The target was a polysaccharide pyruvyl transferase family protein from the Terrabacteria group.

Target sequence: MRRIGISGSYGGLNIGDEAILTCTIAQLRSLVPHAEIVIFSRNADYTRQNYEVDRAVAVRQITRKEIIPEVQQLDLLLLGGGGILYDDEAHTFLREVRIAQQFNIPTFCYAIGAGPLLTPEARQAVREVLTQMNGITVRSIKTKHLLEEVGVDQDIVVTADPALLLTPQPFTDEMLMREGICTERPLIGFSIREPGGAAPGLDESAYHKLIADAAD

Starting binder: GREIDLSKLDFSNGIVGRGDEDDVIIVSFFDFHLVKDDDGDDLVIVFVSVFYDKETGEPLKIVLMLLRFDDDDPSKVEVFTETFTRDELRR

This is the structural model for those sequences.
């Protein structure tokens, strides 16, 4: 794994999505320290100023011909950054993903939101692209239902919306990142260990039941 | 076969999210791991979502998704998704 791309509505518009991006970058830096991280951002200058990444690509200011080399060299493309799959913008946010799929680069939806999807063009683009992704996680049950209605023919896993944990409860992001904990707000009454602690018997049962035959 | 020892997964460094839907509260964990094999270290992406009954707080189900990327050929992706229901969790 030498080059990882992260695409989404990054560039300072959503503080919650930027905080999750911070956590994601920190985890990848820890696990794959030699891999290049490329952020496909709406505001590359903001991204460059606020993150230690190898490249920030200004996707709204460059042509498809200029984006292809950035995507072609990726080993993995993550699509994230909020409620990005809606009529006016779905095609735009899926551009890098379509290019990655053209080059057989793995693609993965990271807790995205969708809607409204009313136009045939947007619905078709979402259906075609997401069906070919290697994995899909979405921020809500309503998003899952919408993508199923649109005809996305793949498993769709619902995750919680990380932004609900990022509403204003004052902890410094720096302190949480240095401890390796990416919860922005422990106001929900538990740390990452506390979701396990909030369901202690559940974690033990889950681990014993989840010993999956996927490791080699 | 292939087994992942989930007792070795450490979610203390993961991303936690909370959702509030009509009848449920969803708590999700997102994390990255490396799994060693003969050819090198494979990147694994893990999602765990725990669904709780909104009124009682009791766990209803756990949904697990793992994606494993081959270090030598990242285009070789293994995907595992599993759901554990309330009855399975109580055993």
């Amino acid at each position: 794994m030498r080059r990882i791309g992260i695409s989404g509505s990054y560039g300072g518009l959503n503080i919650g999505d930027e905080a999750i991006l911070t956590c994601t970058i920190a985890q990848l830096r820890s696990l794959v320290p030699h891999a290049e991280i490329v952020i496909f951002s709406r505001n590359a200058d903001y991204t460059r100023q606020n993150y230690e990444v190898d490249r920030a690509v200004a996707v709204r200011q460059i042509t498809r011909k200029e984006i292809i080399p950035e995507v072609q060299q990726l080993d993995l493309l993550l699509l994230g950054g909020g409620g990005i799959l809606y009529d006016d913008e779905a095609h735009t946010f899926l551009r890098e993903v379509r290019i990655a799929q053209q080059f057989n680069i793995p693609t993965f939806c990271y807790a995205i939101g969708a809607g409204p999807l009313l136009t045939p063009e947007a619905r078709q683009a979402v259906r075609e692209v997401l069906t070919q992704m290697n994995g899909i996680t979405v921020r809500s049950i309503k998003t899952k239902h919408l993508l199923e209605e649109v005809g996305v023919d793949q498993d769709i896993v619902v995750t919680a919306d990380p932004a609900l944990l990022l509403t204003p409860q004052p902890f410094t992001d720096e302190m949480l990142m240095r401890e390796g904990i990416c919860t922005e707000r422990p106001l929900i009454g538990f740390s990452i260990r506390e979701p396990g602690g909030a369901a202690p018997g559940l974690d033990e049962s889950a681990y014993h039941k989840l010993i999956a035959d996927a490791a080699d | 076969g292939r087994e992942i020892d989930l007792s070795k997964l450490d979610f203390s460094n993961g991303i936690v999210g909370r959702g509030d839907e009509d009848d449920v509260i969803i708590v999700s964990f997102f994390d990255f791991h490396l799994v060693k094999d003969d050819d090198g270290d494979d990147l694994v992406i893990v999602f765990v979502s725990v669904f709780y009954d909104k009124e009682t707080g009791e766990p209803l189900k756990i949904v697990l998704m793992l994606l494993r990327f081959d270090d030598d050929d990242p285009s070789k992706v293994e995907v595992f998704t599993e759901t554990f229901t309330r009855d399975e969790l109580r055993r």

Every structure and binding outcome here was computed, and nothing was measured.

## Round 1: S28->L

Binder S28, on the second strand, sat against target T159 and A160 and hydrogen-bonded to the A160 backbone. As a result of S28->L, predicted affinity fell sharply. The variant had no reliable pose, so the starting design stayed. Leucine cannot make that hydrogen bond and was probably too bulky so near the target's backbone.

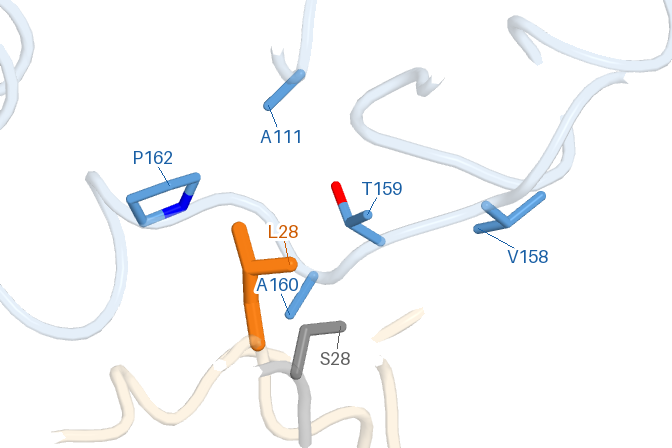
S28->L near target T159 and A160, with the old side chain gray, the new one orange and target residues blue. Only one of the repeated predictions is pictured each time, with dashes for its possible hydrogen bonds; the text goes by what most predictions agree on, which may be fewer bonds.

## Round 2: F32->P

Binder F32, on the same strand, nestled among target T24, Q27, L28, L31 and L78. The F32->P variant was predicted to bind far less strongly and could not be placed with confidence. Proline likely both emptied this largely hydrophobic patch and distorted the strand.

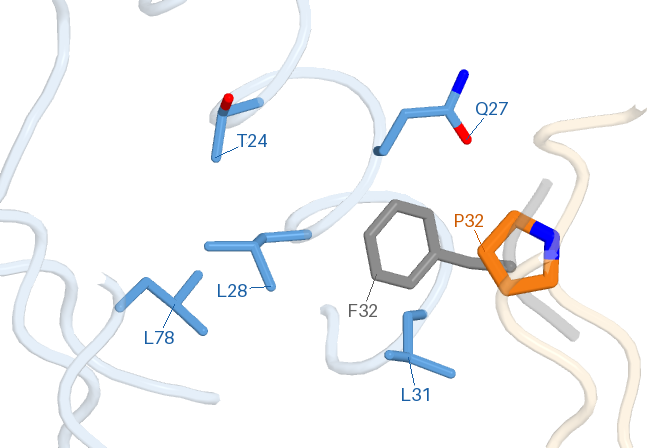
F32->P among target T24, Q27, L28, L31 and L78.

## Round 3: I15->L, V16->A, F32->N, D37->E

On the binder's first strand, I15 touched target C23 and V16 touched target I192. Binder F32 filled its leucine-rich patch, while loop residue D37 had no steady partner. Carrying these mutations, the binder was expected to attach far less firmly, and no dependable pose emerged. Polar asparagine in place of F32 was a plausible culprit, though it was never tested alone.

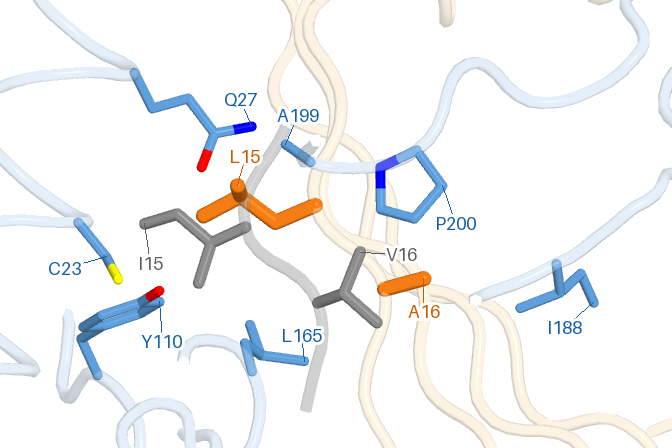
I15->L and V16->A, with target C23, Q27, Y110 and L165.

## Round 4: G17->T

Binder G17, on the first strand, only grazed target A160, D161, P162 and L165. With G17->T engineered in, the binder became a tighter predicted partner and the best design so far. The pose shifted, and threonine rested against target P162 and L165. It probably helped by adding contact surface and by favoring a strand more than glycine does.

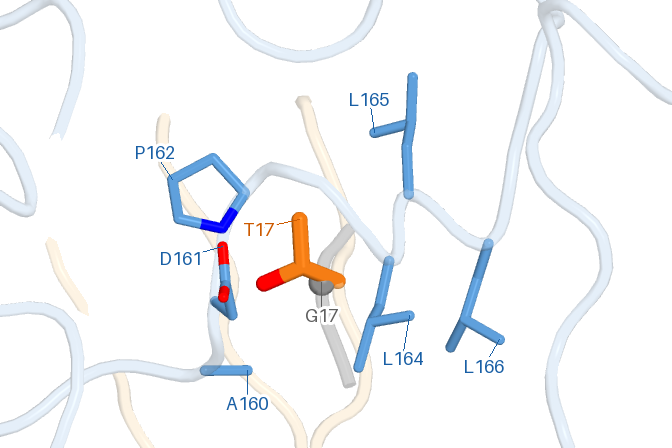
G17->T beside target A160, D161, P162 and L165.

## Round 5: L67->Y

Binder L67, on the fourth strand, lay against target F108 and N134. As a result of L67->Y, computed affinity dropped steeply, and leucine was kept. No trustworthy pose remained to inspect, but the longer, rigid tyrosine may not have fitted beside the target's phenylalanine.

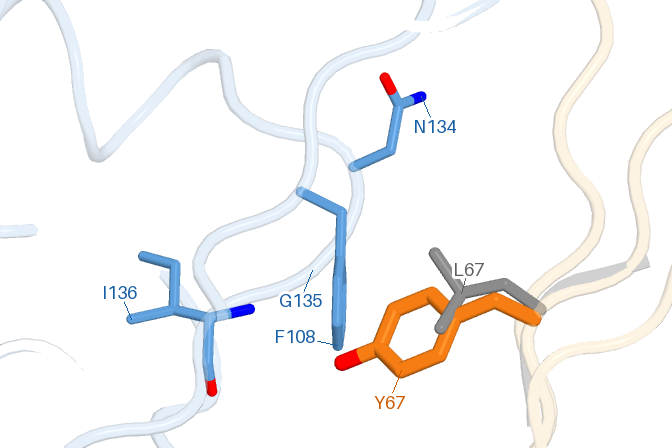
L67->Y near target F108 and N134.

## Round 6: D20->P, L34->V, F51->Y, P74->G

Binder D20 had no stable contact, L34 met target L31, F51 brushed target I141 and V158, and loop residue P74 leaned on target D75. The variant was predicted to bind much less strongly, with no convincing pose. Proline in the first strand or glycine in the loop could have disturbed the binder's shape, but the effects could not be separated.

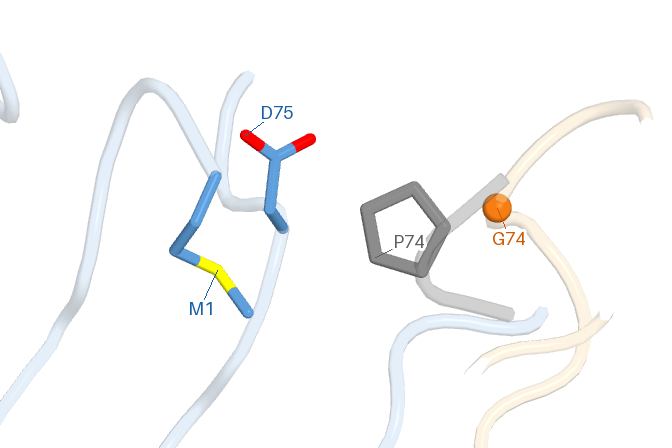
P74->G near target M1 and D75.

## Round 7: R18->F

Binder R18, on the first strand, paired backbone to backbone with target L164, touched L166 and I192, and hydrogen-bonded to the R193 backbone. Carrying R18->F, the binder was expected to attach less firmly.

The ring settled against target L164 and L166. As the pose moved, binder F11 left target Y207, and binder F47 traded target Y110 for V157. That rearrangement, or the loss of arginine's hydrogen bond, may have outweighed the new packing.

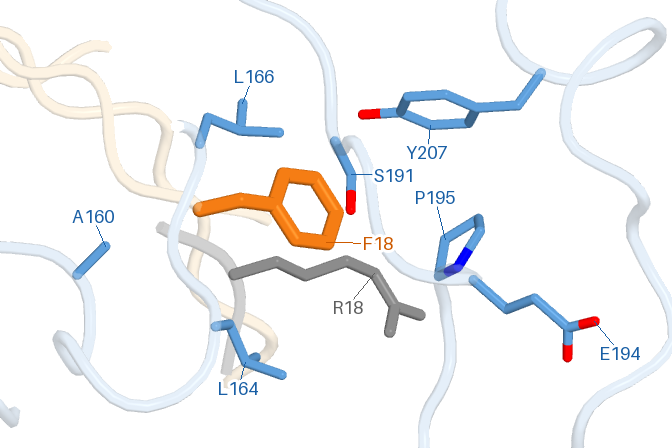
R18->F with target L164, L166 and Y207.

## Round 8: S28->L, D71->S

Binder S28 still touched target T159 and bonded to the A160 backbone, while binder D71, in a loop, bonded to the backbone of target M1. With both mutations built in, the binder was a far looser predicted partner and had no reliable placement. S28->L had been similarly damaging alone, so this said little about D71->S.

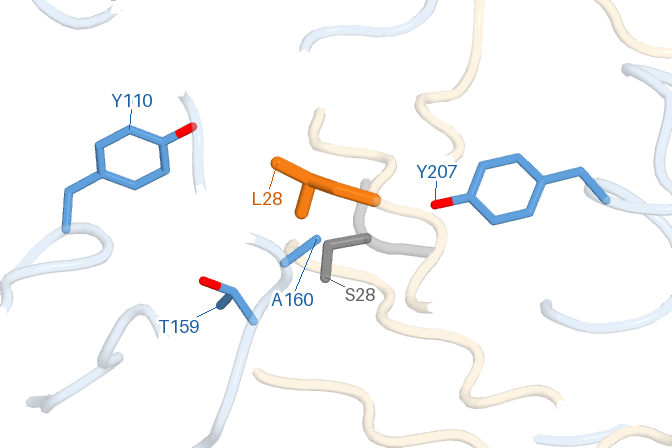
S28->L with target Y110, T159 and A160.

## Round 9: G14->L, E21->P, L43->F, I45->M

Binder G14 grazed target Q27, and E21 lay against target I141. On the binder's third strand, L43 and I45 met target M1 and F108, respectively. As a result of these mutations, modelled affinity decreased.

Binder F43 reached target L28 and L31, and M45 added target L78, but L14 still only grazed Q27. Binder P21 made no steady contact, and D71 lost its hydrogen bond. The extra hydrophobic contact may have been too little to offset these losses and a proline in a strand.

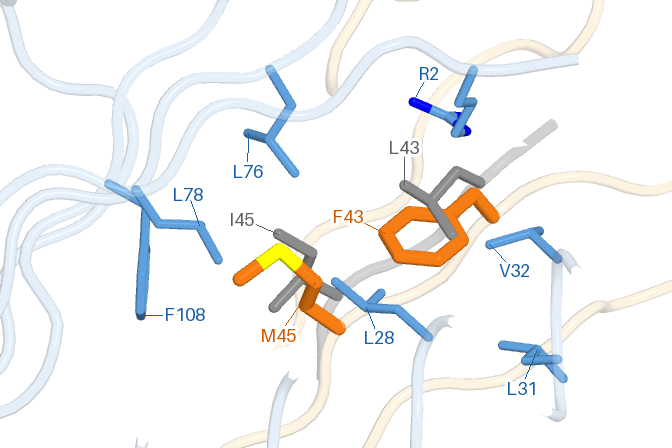
L43->F and I45->M among target L28, L31, L78 and F108.

## Round 10: T17->S, F47->E

Binder T17 rested on target P162 and L165, and F47, on the third strand, covered target Y110, T137 and T159. The double variant was predicted to bind far less strongly and gave no credible pose. Burying glutamate's charge seemed the likelier cause, although losing threonine's methyl group could have contributed.

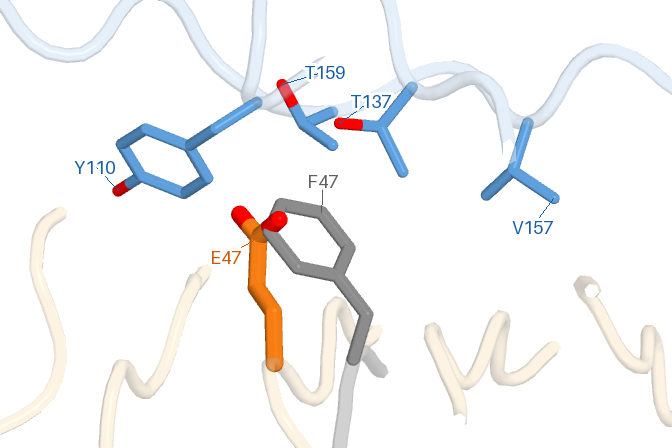
F47->E near target Y110, T137, V157 and T159.

## Round 11: F47->V

Binder F47, facing target Y110, T137 and T159, was now mutated alone. Carrying F47->V, the binder was expected to attach more firmly, and it became the best design so far.

In the shifted pose, valine kept only target T137, and binder M65 left target F108, so the contacts did not explain the gain. Perhaps a compact, strand-favoring side chain let the sheet sit more comfortably without burying a charge.

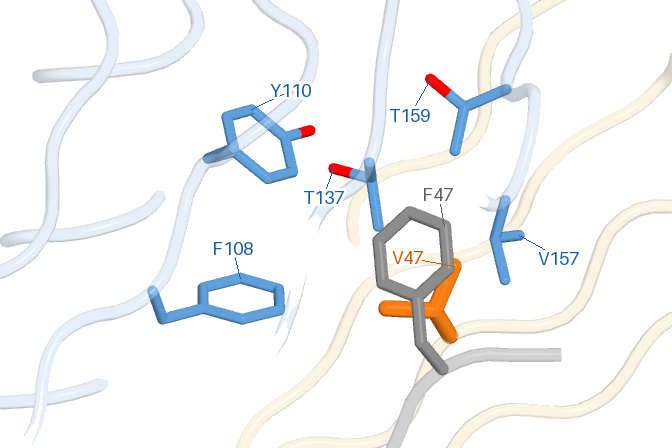
F47->V with target F108, Y110, T137 and T159.

## Round 12: G14->A, R91->Q

Binder G14, in a loop, skimmed target Q27 and P168, and the terminal R91 skimmed target K209. With both mutations engineered in, the binder was a tighter predicted partner, and both were carried forward.

Alanine made the same faint contacts, glutamine had no steady ones, and a shift in pose cost binder S28 its hydrogen bond. None of this accounted for the improvement, and neither mutation could be credited alone.

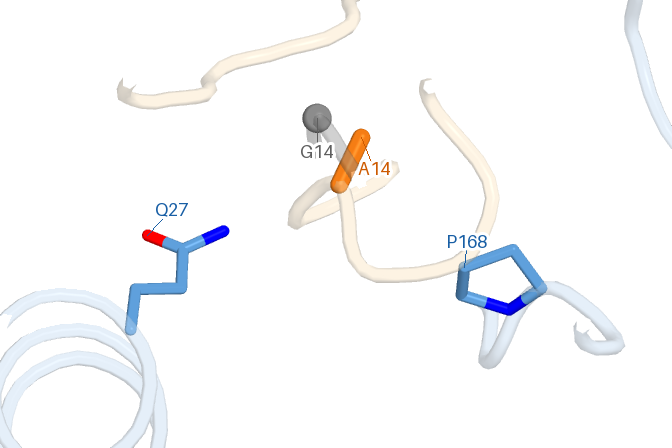
G14->A beside target Q27 and P168.

## Round 13: F29->L

Binder F29, on the second strand, had no lasting contact with the target. After F29->L, predicted affinity held about level, and the mutation was not kept.

Leucine just reached target I181. The pose moved, restoring binder S28's hydrogen bond and bringing I26 onto target A160 and F51 onto target V158, while binder T17 left target A160 and T81 left target D155. These exchanges may have roughly cancelled.

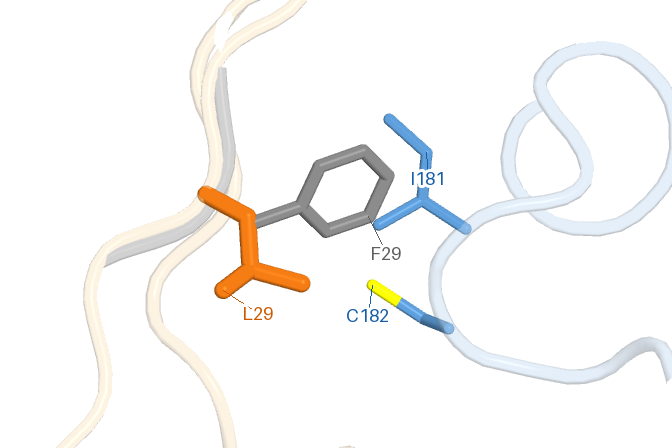
F29->L near target I181 and C182.

## Round 14: V16->P

Binder V16 by now lay against target L166 and shared a backbone hydrogen bond with it. The V16->P variant was predicted to bind less strongly. Proline kept neither interaction. The changes elsewhere matched those of the neutral F29->L, which suggested a local cause: proline lacks a backbone NH and fits poorly in a strand.

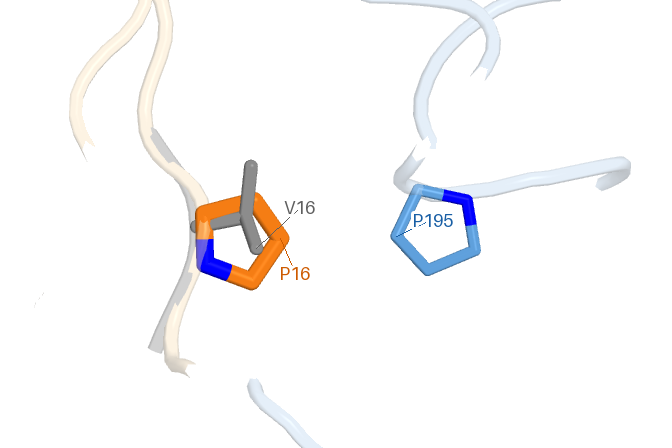
V16->P with target P195.

## Round 15: E3->K, I4->V, F11->V, I26->S

In the binder's opening loop, E3 and I4 had no steady partners and F11 touched target I188. Binder I26, on the second strand, met target I141. Carrying these mutations, the binder was expected to attach far less firmly.

Binder K3 formed a salt bridge with target D216, and V4 reached target I211. However, V11 lost steady contact, S26 only brushed target A160, and the shifted pose separated binder V16 from target L166. Shrinking the hydrophobic side chains at 11 and 26 plausibly cost more than the new contacts returned.

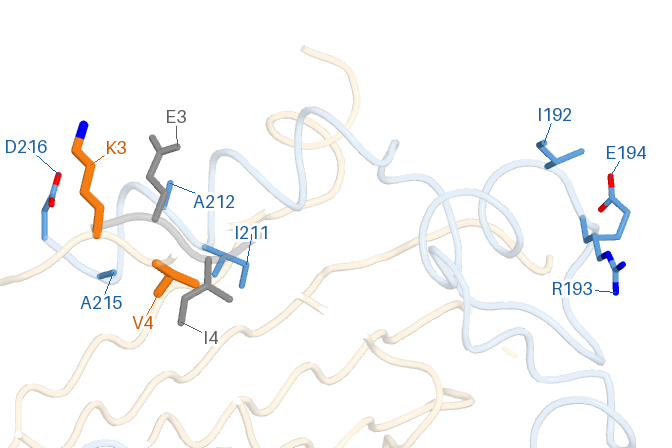
E3->K and I4->V near target I211, A215 and D216.

## Round 16: F11->L, R18->A, G19->S, S75->P

Binder F11 touched target I188, while R18 paired with the backbone of target L164 and leaned on L166. Binder G19 grazed target A160, and loop residue S75 grazed target N104 and P106. With these mutations built in, the binder became a tighter predicted partner and the best design so far.

In the new pose, binder L11 met target Y207 and P75 met target D75 and P106. Binder S19 sat against target A160 and D161, hydrogen-bonding to the D161 backbone, while A18 made only glancing contacts. Binder E21 and S28 gained bonds to the backbones of target K142 and A160, though V16 lost its bond to target L166. The added hydrogen bonds and a stiffer loop may have helped, but no mutation was isolated.

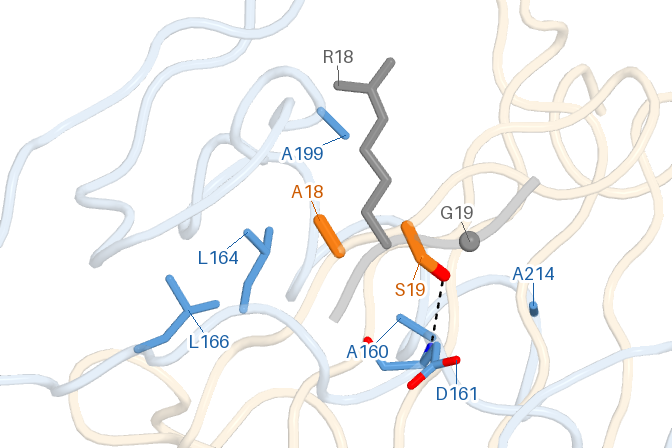
R18->A and G19->S with target A160, D161, L164 and L166.

## Round 17: F30->L

Binder F30, on the second strand, lay against target F108 and Y110. After F30->L, computed affinity stayed about the same, and phenylalanine was retained. Leucine kept only target Y110, and the pose shifted, reshuffling contacts around target T24 and Q27. A smaller hydrophobic side chain apparently sufficed here.

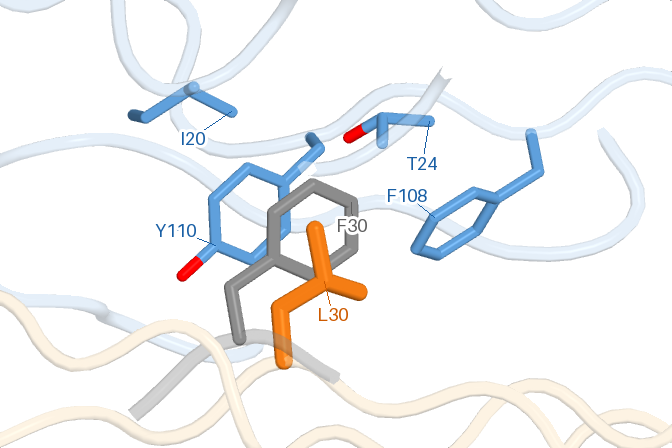
F30->L among target I20, T24, F108 and Y110.

## What the predictions favored

The best design overall carried F11->L, G14->A, G17->T, R18->A, G19->S, F47->V, S75->P and R91->Q. It had a confidently modelled interface and was predicted to bind far better than the start.

Final binder: GREIDLSKLDLSNAIVTASDEDDVIIVSFFDFHLVKDDDGDDLVIVVVSVFYDKETGEPLKIVLMLLRFDDDDPPKVEVFTETFTRDELRQ

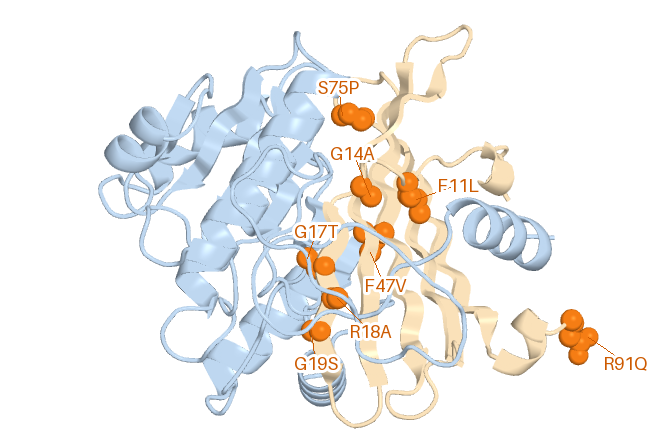
The final complex, with the target pale blue, the binder pale orange and side chains that differ from the start as orange spheres.

The predictions favored a sheet with a hydrophobic face sized to the target. Binder F32 occupied the patch around target L28 and L78, while F30, I45, V47 and L67 covered target F108 and Y110. Bigger was not reliably better: valine beat phenylalanine at 47, leucine far outdid tyrosine at 67, and either leucine or phenylalanine served at 30. Around this core, binder I26 and F51 covered target I141, F69 met target L76 and P106, and L11 reached target Y207.

Where the target exposed its backbone, the favored design offered polar side chains, with binder S19 and S28 bonding to target D161 and A160, and E21 to target I141 and K142. Threonine was preferred over glycine at binder position 17, though its early contacts did not persist.

The clearest things to avoid in the binder were proline at strand positions 16 and 32, leucine at 28, tyrosine at 67 and phenylalanine at 18. Less certainly, since these came with other mutations, the predictions also disfavored a charge at 47 and polar replacements for the hydrophobic side chains at 26 and 32.